# Mutating a minibinder against a PEP-CTERM sorting domain protein

The target is a bacterial PEP-CTERM sorting domain-containing protein.

Target sequence: MRTTIRYSAVGFIAAIAAQSGAGIYVAQDPGIFSPFDNAQVDVIWGGSSAGYTGELQWVETAFESSPQTLWTNKNATPSQTFRVPRLFASGERVDFRYEIISGGIDAFSTNIVADWPQFVVDDSDPLNVIVGVEDIRYPSGDMDHNDAMFRVVFSQAVVPSPGSMALLGAGGLFMVRRRR

Starting binder: QPPPKKYSPEELAEIAAEYNAANAPKFIEEPQSDGTVKWSWEWPTNPRAKRVKAKFKRMIKQHYEAQ

Modelled complex:
């Protein structure tokens, strides 16, 4: 996990750093972080105002890994949902790539510092992060970030049966929370 | 065009903070005829927002070109 360094004293503010990312910002550090262990991640399409066609992809934080395609801004329907095919640990990054596939060849990734002007992130609700993309690489873009918009939704995976609930309670949780 | 210039992380952080303070967008939801909702950002257009955005774009361009 990449540690986000706040604009204060180096290396000593880890507990406060979790609060500093809340709000709407042009991401100089576009960190989208899982808020808890065993997080399920759903990506929900919000829309596009773009001439270019771009492909939204999920990537492991090592950007050279094979990305997994969700959809293009032209073939996605509003509210279309993609379940990222693994669970995330508390504090782990969730990274995306937006690849321009019409007109030009370009791509922008949330884990690449040089690409950070291309993303706006609203993480004021850390369970429901809104992302906007500018698909024209600066300096030529107008930085309106309306070219692709999507939501990153975190939910906690749970063991989902009555027998599983009883088993979860057997070690102490069962003694305390049998009916939960 | 200004010449390429690498900015320190602290300088980039300062202009990013200034940009975010002056250019906070509004999240807009627009109902569509098919019953879905389309999202966008509405950006400030006041003179301070414009000046800070221009400064931000200039610094990022210089920094990018120096990499």
């Amino acid at each position: 996990m990449r540690t986000t360094i706040r604009y204060s004293a180096v290396g000593f503010i880890a507990a406060i750093a979790a609060q500093s990312g809340a709000g709407i910002y042009v991401a100089q550090d576009p960190g989208i972080f899982s808020p808890f262990d065993n997080a399920q991640v759903d990506v929900i399409w919000g829309g596009s105002s773009a001439g270019y066609t771009g492909e939204l992809q999920w990537v492991e934080t090592a950007f050279e890994s094979s990305p997994q395609t969700l959809w293009t801004n032209k073939n996605a329907t509003p509210s279309q949902t993609f379940r990222v095919p693994r669970l995330f640990a508390s504090g782990e990054r969730v990274d995306f790539r937006y690849e321009i596939i019409s007109g030009g060849i370009d791509a922008f990734s949330t884990n690449i510092v040089a690409d950070w002007p291309q993303f706006v992130v609203d993480d004021s609700d850390p369970l429901n992060v809104i992302v906007g993309v500018e698909d024209i690489r600066y300096p030529s873009g107008d930085m309106d970030h309306n070219d692709a918009m999507f939501r990153v939704v975190f939910s906690q995976a749970v063991v989902p049966s009555p027998g599983s609930m009883a088993l979860l309670g057997a070690g102490g949780l069962f003694m305390v929370r049998r009916r939960r | 065009q200004p010449p390429p210039k690498k900015y320190s992380p602290e300088e980039l952080a300062e202009i990013a903070a200034e940009y975010n303070a002056a250019n906070a967008p509004k999240f807009i939801e627009e109902p569509q005829s098919d019953g879905t909702v389309k999202w966008s950002w509405e950006w400030p257009t006041n003179p301070r927002a414009k000046r800070v955005k221009a400064k931000f774009k200039r610094m990022i361009k210089q920094h990018y070109e120096a990499q």

All the structures and effects described here come from computational predictions of the complex and its interface, not from measurements.

## 1. A16S + N20Y

Predicted binding is reduced relative to the starting design. Both positions are in the binder's first helix, where Ala16 rests against target Gln28, while Asn20 lies against Tyr25 and hydrogen bonds to the Val26 backbone. Ser16 only grazes the target, and Tyr20 contacts Ile24 and Val26 without making that bond. The binder shifts, picking up contacts with target Ala27 and Gln28 but loosening those of its own Trp41 and Trp43. A small amide may suit this exposed strand backbone better than a ring. Neither mutation is kept.

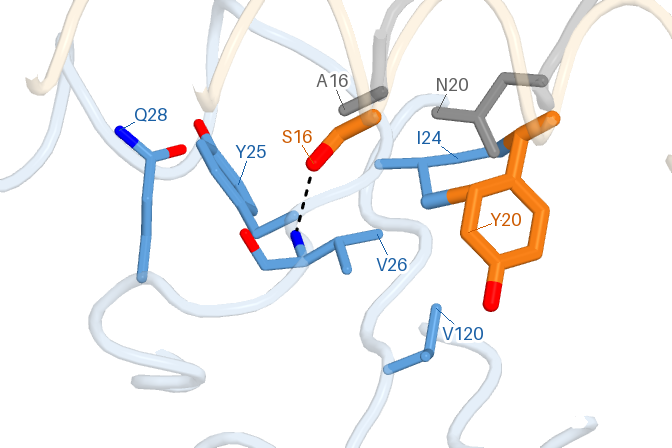
N20Y and A16S near target Ile24, Tyr25, Val26 and Gln28, with the old binder laid onto the new pose, old side chains gray, new ones orange and target residues blue. Only one of the repeated predictions is pictured each time, with dashes for its possible hydrogen bonds; a bond that most other predictions lack is treated as absent in the text.

## 2. V37S + F56K

This mutant is less likely to bind, by the model, which finds no reliable placement for it. Val37, in the binder's second strand, has little contact to lose. Phe56, in the second helix, sits against target Val26 and Met143, so putting a charge on that hydrophobic patch is the more obvious suspect. The starting design stays.

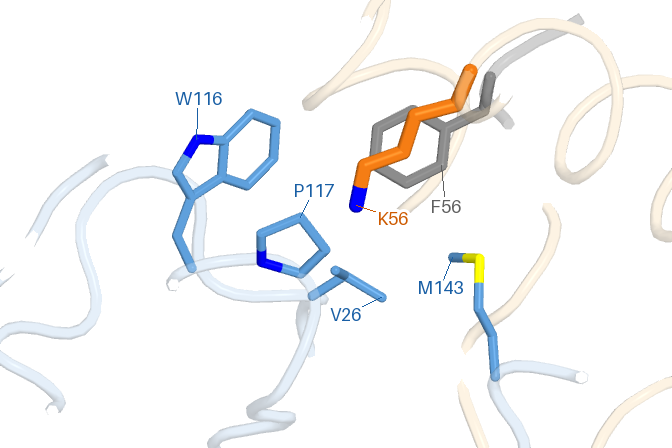
F56K overlaid on the earlier pose, with target Val26, Trp116, Pro117 and Met143.

## 3. P25Y + W39Q + Y64V

Computed binding goes down sharply, and the docking becomes uncertain. The binder's loop residue Pro25 had touched target Ile24, while Tyr64 hardly reached Tyr138. Trp39, in the second strand, had covered target Gly46, Met149, Phe150 and Arg151. Glutamine probably cannot replace that broad aromatic face, although the other mutations may contribute. All three are dropped.

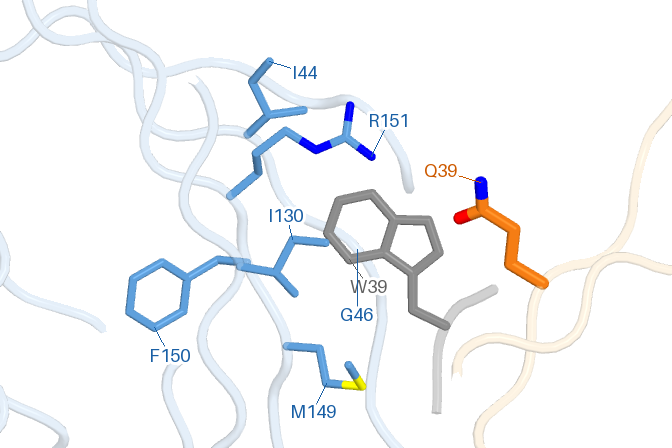
W39Q overlaid on the earlier pose, with target Gly46, Met149, Phe150 and Arg151.

## 4. Y19H + S40G + W43N

These mutations together are predicted to be very harmful, and the model cannot settle on a complex. Binder Tyr19 normally lies against target Val26 and Met143. Trp43, in the loop after the second strand, contacts target Val120, Asp144 and His145 and hydrogen bonds to the Asp144 backbone. Shrinking both aromatics likely matters more than changing Ser40, which only skims the surface. The starting design stays.

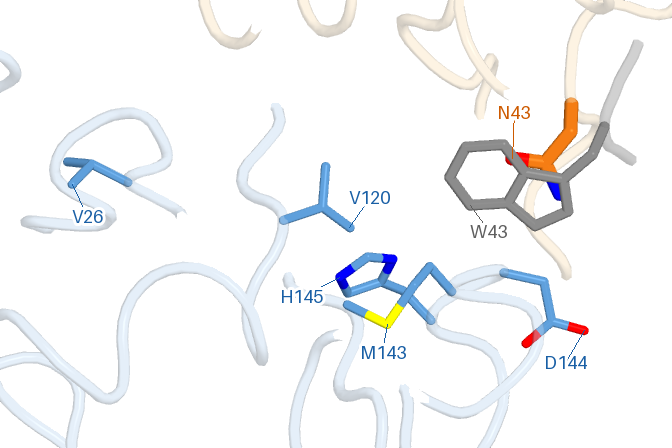
W43N beside target Val120, Met143, Asp144 and His145.

## 5. A16R + N20Y + W43A

Predicted binding is reduced, with no dependable binding mode. The mutant gives up both the Asn20 and Trp43 side chains, which hydrogen bond to the target backbone at Val26 and Asp144. It also puts a long arginine where a small alanine met target Gln28. Any of these could be responsible, and none is kept.

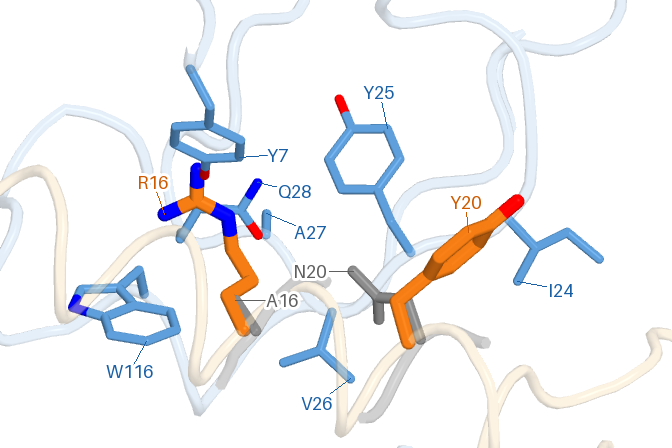
N20Y and A16R overlaid on the earlier pose, with target Tyr25, Val26, Gln28 and Trp116.

## 6. A16V + F27L + W39F

Computed binding goes up. Phe39 keeps the tryptophan's partners, adds target Trp45 and Ile130, and forms a backbone-to-backbone hydrogen bond with Gly46. Leu27, in the first strand, retains target Ile130 but lets go of Met149, and Val16 only brushes Val26.

The binder also shifts: its Glu29 forms a salt bridge with target Arg151, and its Thr36 and Val37 reach Ser79, while Trp43 and Phe56 lose some contact. Smaller side chains at 27 and 39 may let the binder's strands settle closer to the target's. This becomes the best design so far.

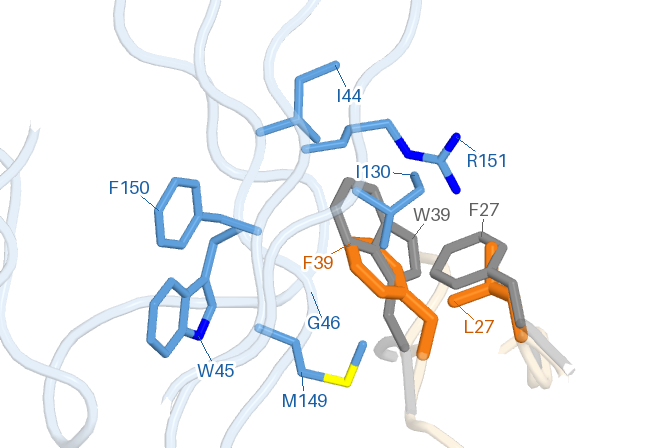
W39F and F27L near target Trp45, Gly46, Ile130, Met149 and Arg151, with the old binder laid onto the new pose.

## 7. S40P + E42Q + K57R

The model rates this mutant far less likely to bind than the best design so far and cannot place it with confidence. Ser40 and Glu42 contribute little direct contact, but proline removes a backbone NH and could distort the strand carrying Phe39 and Trp41. In the second helix, Lys57 had hydrogen bonded to the target's Gly141 backbone and lain along Met143, a fit that bulkier arginine may not reproduce. The mutations are discarded.

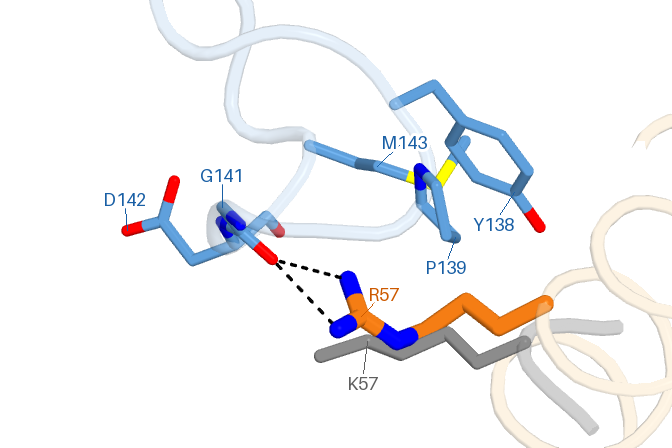
K57R beside target Pro139, Gly141, Asp142 and Met143.

## 8. Y19W + K26I

Predicted binding is essentially unchanged. Trp19 reaches target Val26 as well as Met143, whereas the tyrosine in the best design so far touches only Met143. Binder position 26 stays out of the interface. Gains elsewhere, including a hydrogen bond from binder His63 to target Asp115, may be offset by contacts lost at Phe39. A larger aromatic seems tolerated at 19, but neither mutation is carried forward.

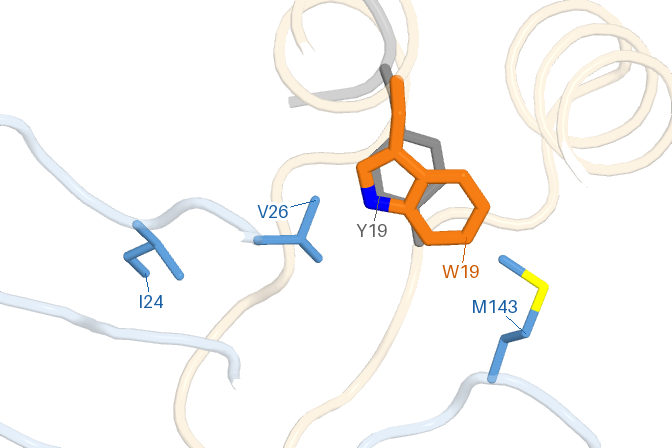
Y19W beside target Ile24, Val26 and Met143.

## 9. S40G + Y64F

This pair is predicted to be helpful. Gly40, like the serine, only skims target Asn146 and Met149. Near the end of the second helix, Tyr64 had come to rest on target Pro117, Tyr138 and Pro139, and Phe64 keeps the first two. The tyrosine hydroxyl looks dispensable, but these contacts do not explain the gain. Both mutations join the best design so far.

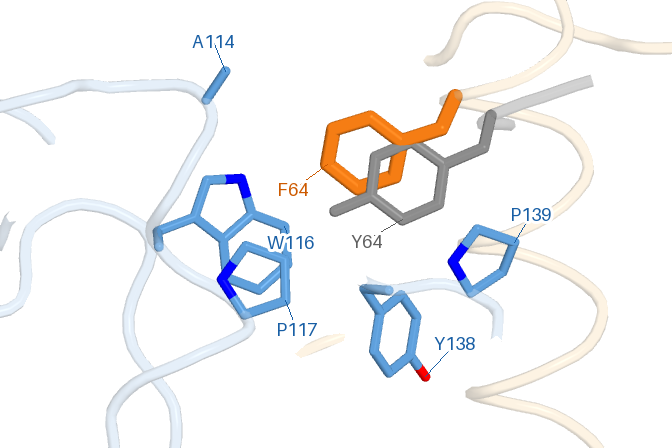
Y64F beside target Trp116, Pro117, Tyr138 and Pro139.

## 10. A13T + N20F + F56L

Predicted binding is greatly reduced. Thr13 finds target Phe12, but Phe20 loses the asparagine's hydrogen bond to the Val26 backbone and makes only glancing contact. Phe56 had by now spanned target Val26, Trp116, Tyr138 and Met143, and Leu56 holds none of them steadily. Binder Leu12, Val16 and Tyr19 lose contacts too, suggesting that both helices are less well seated. The mutant is set aside.

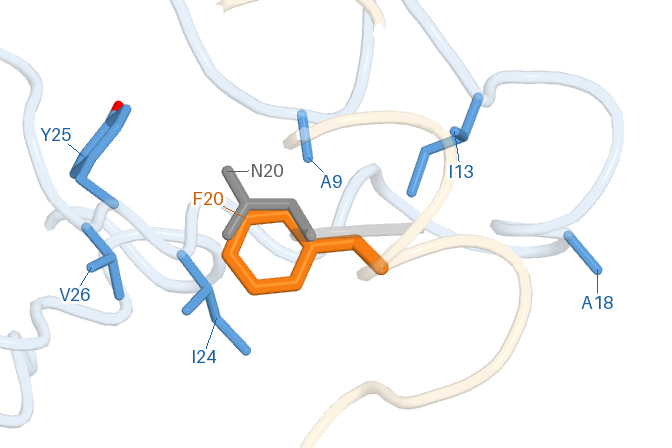
N20F beside target Ile24, Tyr25 and Val26.

## 11. P25A + K26R + I60L

The model finds these mutations harmless, with no clear benefit. Ala25 touches target Ile24 as the proline did, and Arg26 remains outside the interface. In the second helix, Leu60 keeps target Trp116 but loses the isoleucine's contact with Tyr138. Modest nonpolar swaps seem acceptable at 25 and 60, and the best design so far stays as it is.

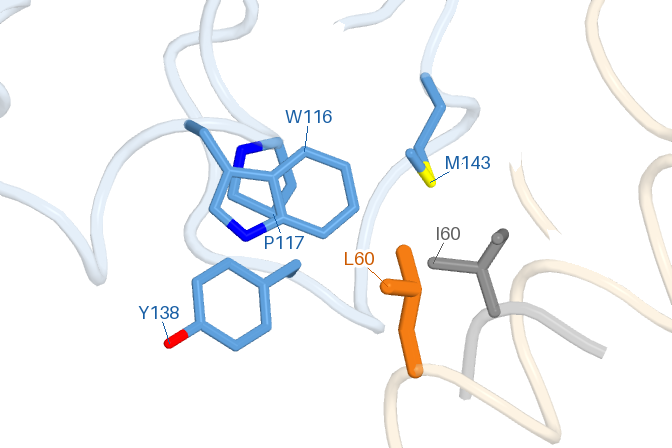
I60L beside target Trp116, Pro117, Tyr138 and Met143.

## 12. L12D + N20Q + V37K

Computed binding falls steeply, and no convincing complex emerges. Binder Leu12 had leaned on target Gln28, and the Val37 backbone had hydrogen bonded to Ser79; both positions now carry charges. Gln20 keeps the amide but adds a carbon, which could spoil its reach to the target's Val26 backbone. The effects cannot be separated, and none of the mutations is kept.

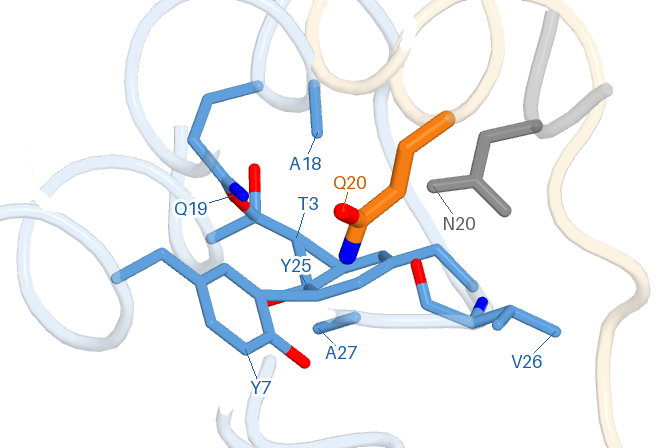
N20Q overlaid on the earlier pose, with target Tyr25, Val26 and Ala27.

## 13. V16T + Y19V + E29R

This mutant is much less likely to bind, by the model. Thr16 trades the valine's contact with target Trp116 for Pro117 and a hydrogen bond to Gln28. Val19 keeps target Val26 but no longer reaches Met143. Arg29, in the first strand, removes the salt bridge to target Arg151 and may repel it instead. Phe39 also loses contacts, and the new hydrogen bond apparently cannot make up for all this. The mutant is dropped.

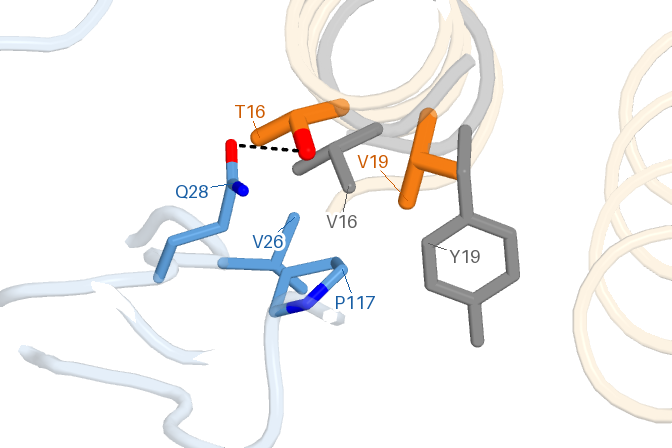
V16T and Y19V near target Val26, Gln28 and Pro117, with the old binder laid onto the new pose.

## 14. E10K + L12R + F64Q

Predicted binding is improved. Where Leu12 simply touched target Gln28, Arg12 forms a salt bridge with Asp115, hydrogen bonds to its backbone and lies against Trp116. Arginine suits such a site, offering a positive tip for the acid and a long stem for the ring. Binder Tyr7 and Ile15 also close in on Trp116.

Gln64 exchanges the phenylalanine's nonpolar contacts for a hydrogen bond to the target's Tyr138 backbone, while Lys10 makes no lasting contact. The new polar interactions plausibly outweigh small losses at Phe39 and Trp41. All three mutations enter the best design so far.

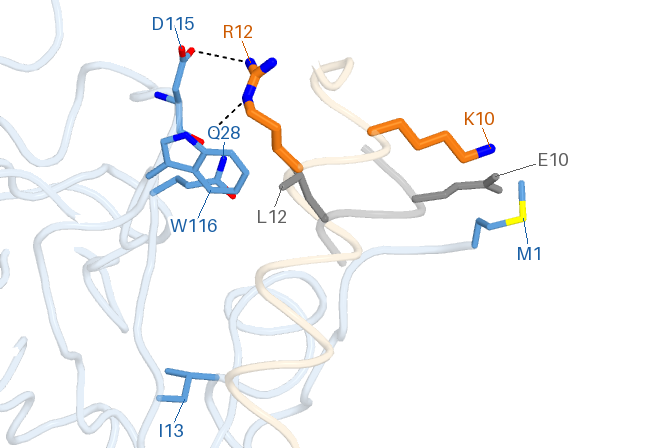
L12R and E10K with target Gln28, Asp115 and Trp116.

## 15. F56L + K57E + H63F

Computed binding goes down with these second-helix mutations. Leu56 keeps target Trp116 and Met143 but loses Tyr138. Lys57 had hydrogen bonded to the backbone of target Pro139 and Gly141; glutamate cannot donate such bonds and scarcely meets the target. Phe63 stays against Asp115 and Trp116 but lacks the histidine's hydrogen bond to Asp115. Losing these donors probably contributes, and the mutant is not kept.

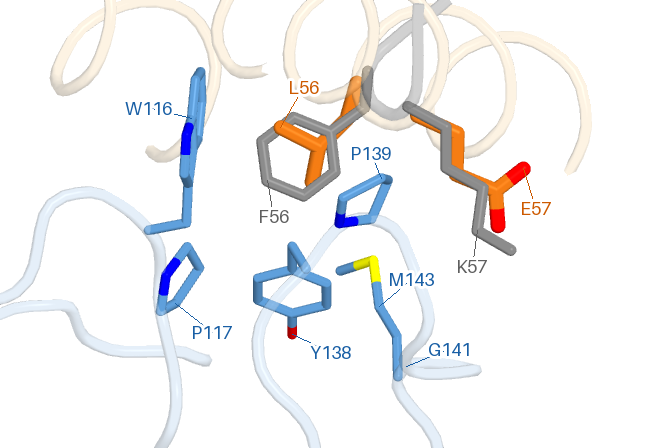
F56L and K57E beside target Trp116, Tyr138, Pro139, Gly141 and Met143.

## 16. F39Y + Q64M

The pair is predicted to be strongly harmful. Tyr39 keeps the phenylalanine's contacts and even adds a hydrogen bond to target Arg151. Met64 touches target Tyr138 but cannot make the glutamine's bond to its backbone. Farther away, binder Arg12 loosens its hold on Asp115, and Tyr7 leaves Trp116. These losses may matter, though the local changes hardly explain so large a drop. Neither mutation is kept.

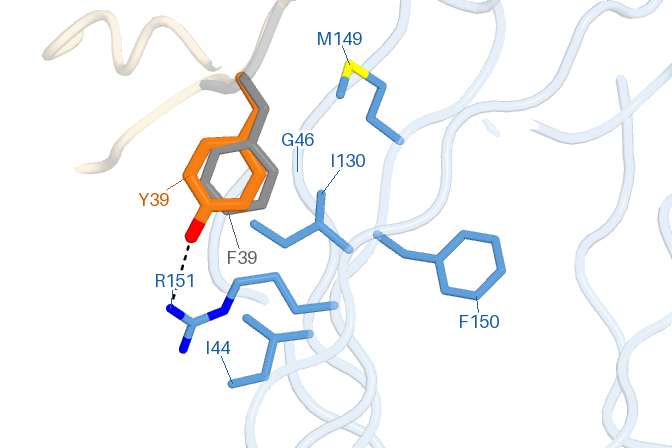
F39Y beside target Gly46, Ile130, Met149 and Arg151.

## What the predictions favor for this target

The best design overall is mutant 14, carrying E10K + L12R + A16V + F27L + W39F + S40G + Y64Q. It is far more likely to bind than the starting design, by the model, and its interface is predicted with confidence.

Final binder: QPPPKKYSPKERAEIVAEYNAANAPKLIEEPQSDGTVKFGWEWPTNPRAKRVKAKFKRMIKQHQEAQ

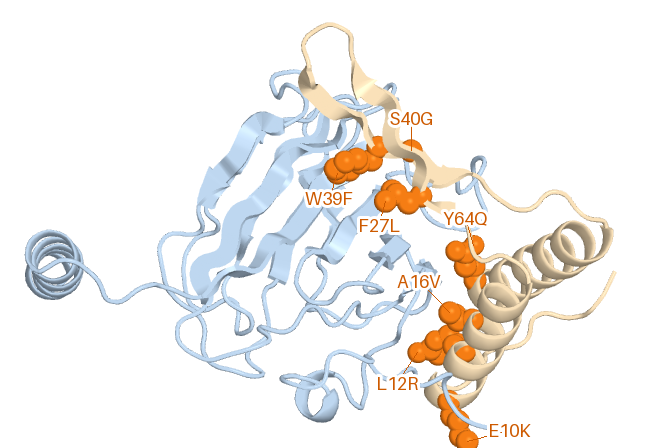
The whole final complex, with the target pale blue, the binder pale orange and the side chains that differ from the start as orange spheres.

Because the mutations came in groups, these single-position preferences are inferences.

Along the binder's second strand and the following loop, the predictions favor aromatics. Phe39 covers target Gly46, Met149 and Arg151, and Trp43 lies against Val120, Asp144 and His145. Between them, Trp41, which was never mutated, contacts a largely hydrophobic site including target Ile24, Val120, Ile130 and Met149.

On the helices, they favor a large aromatic at 19 and phenylalanine at 56 around target Met143, with nonpolar residues at 15, 16 and 60 against Trp116. They also favor well-placed hydrogen bond donors: Asn20 for the target's Val26 backbone, Lys53, Lys57 and Gln64 for backbone between Tyr138 and Asp142, and Arg12 and His63 for Asp115.

Binder positions 25, 26 and 60 appear to allow some variation. The predictions argue against replacing Asn20 or Lys57, shrinking the aromatics at 19, 43 or 56, putting proline in the second strand, or placing a positive charge at 29, opposite target Arg151.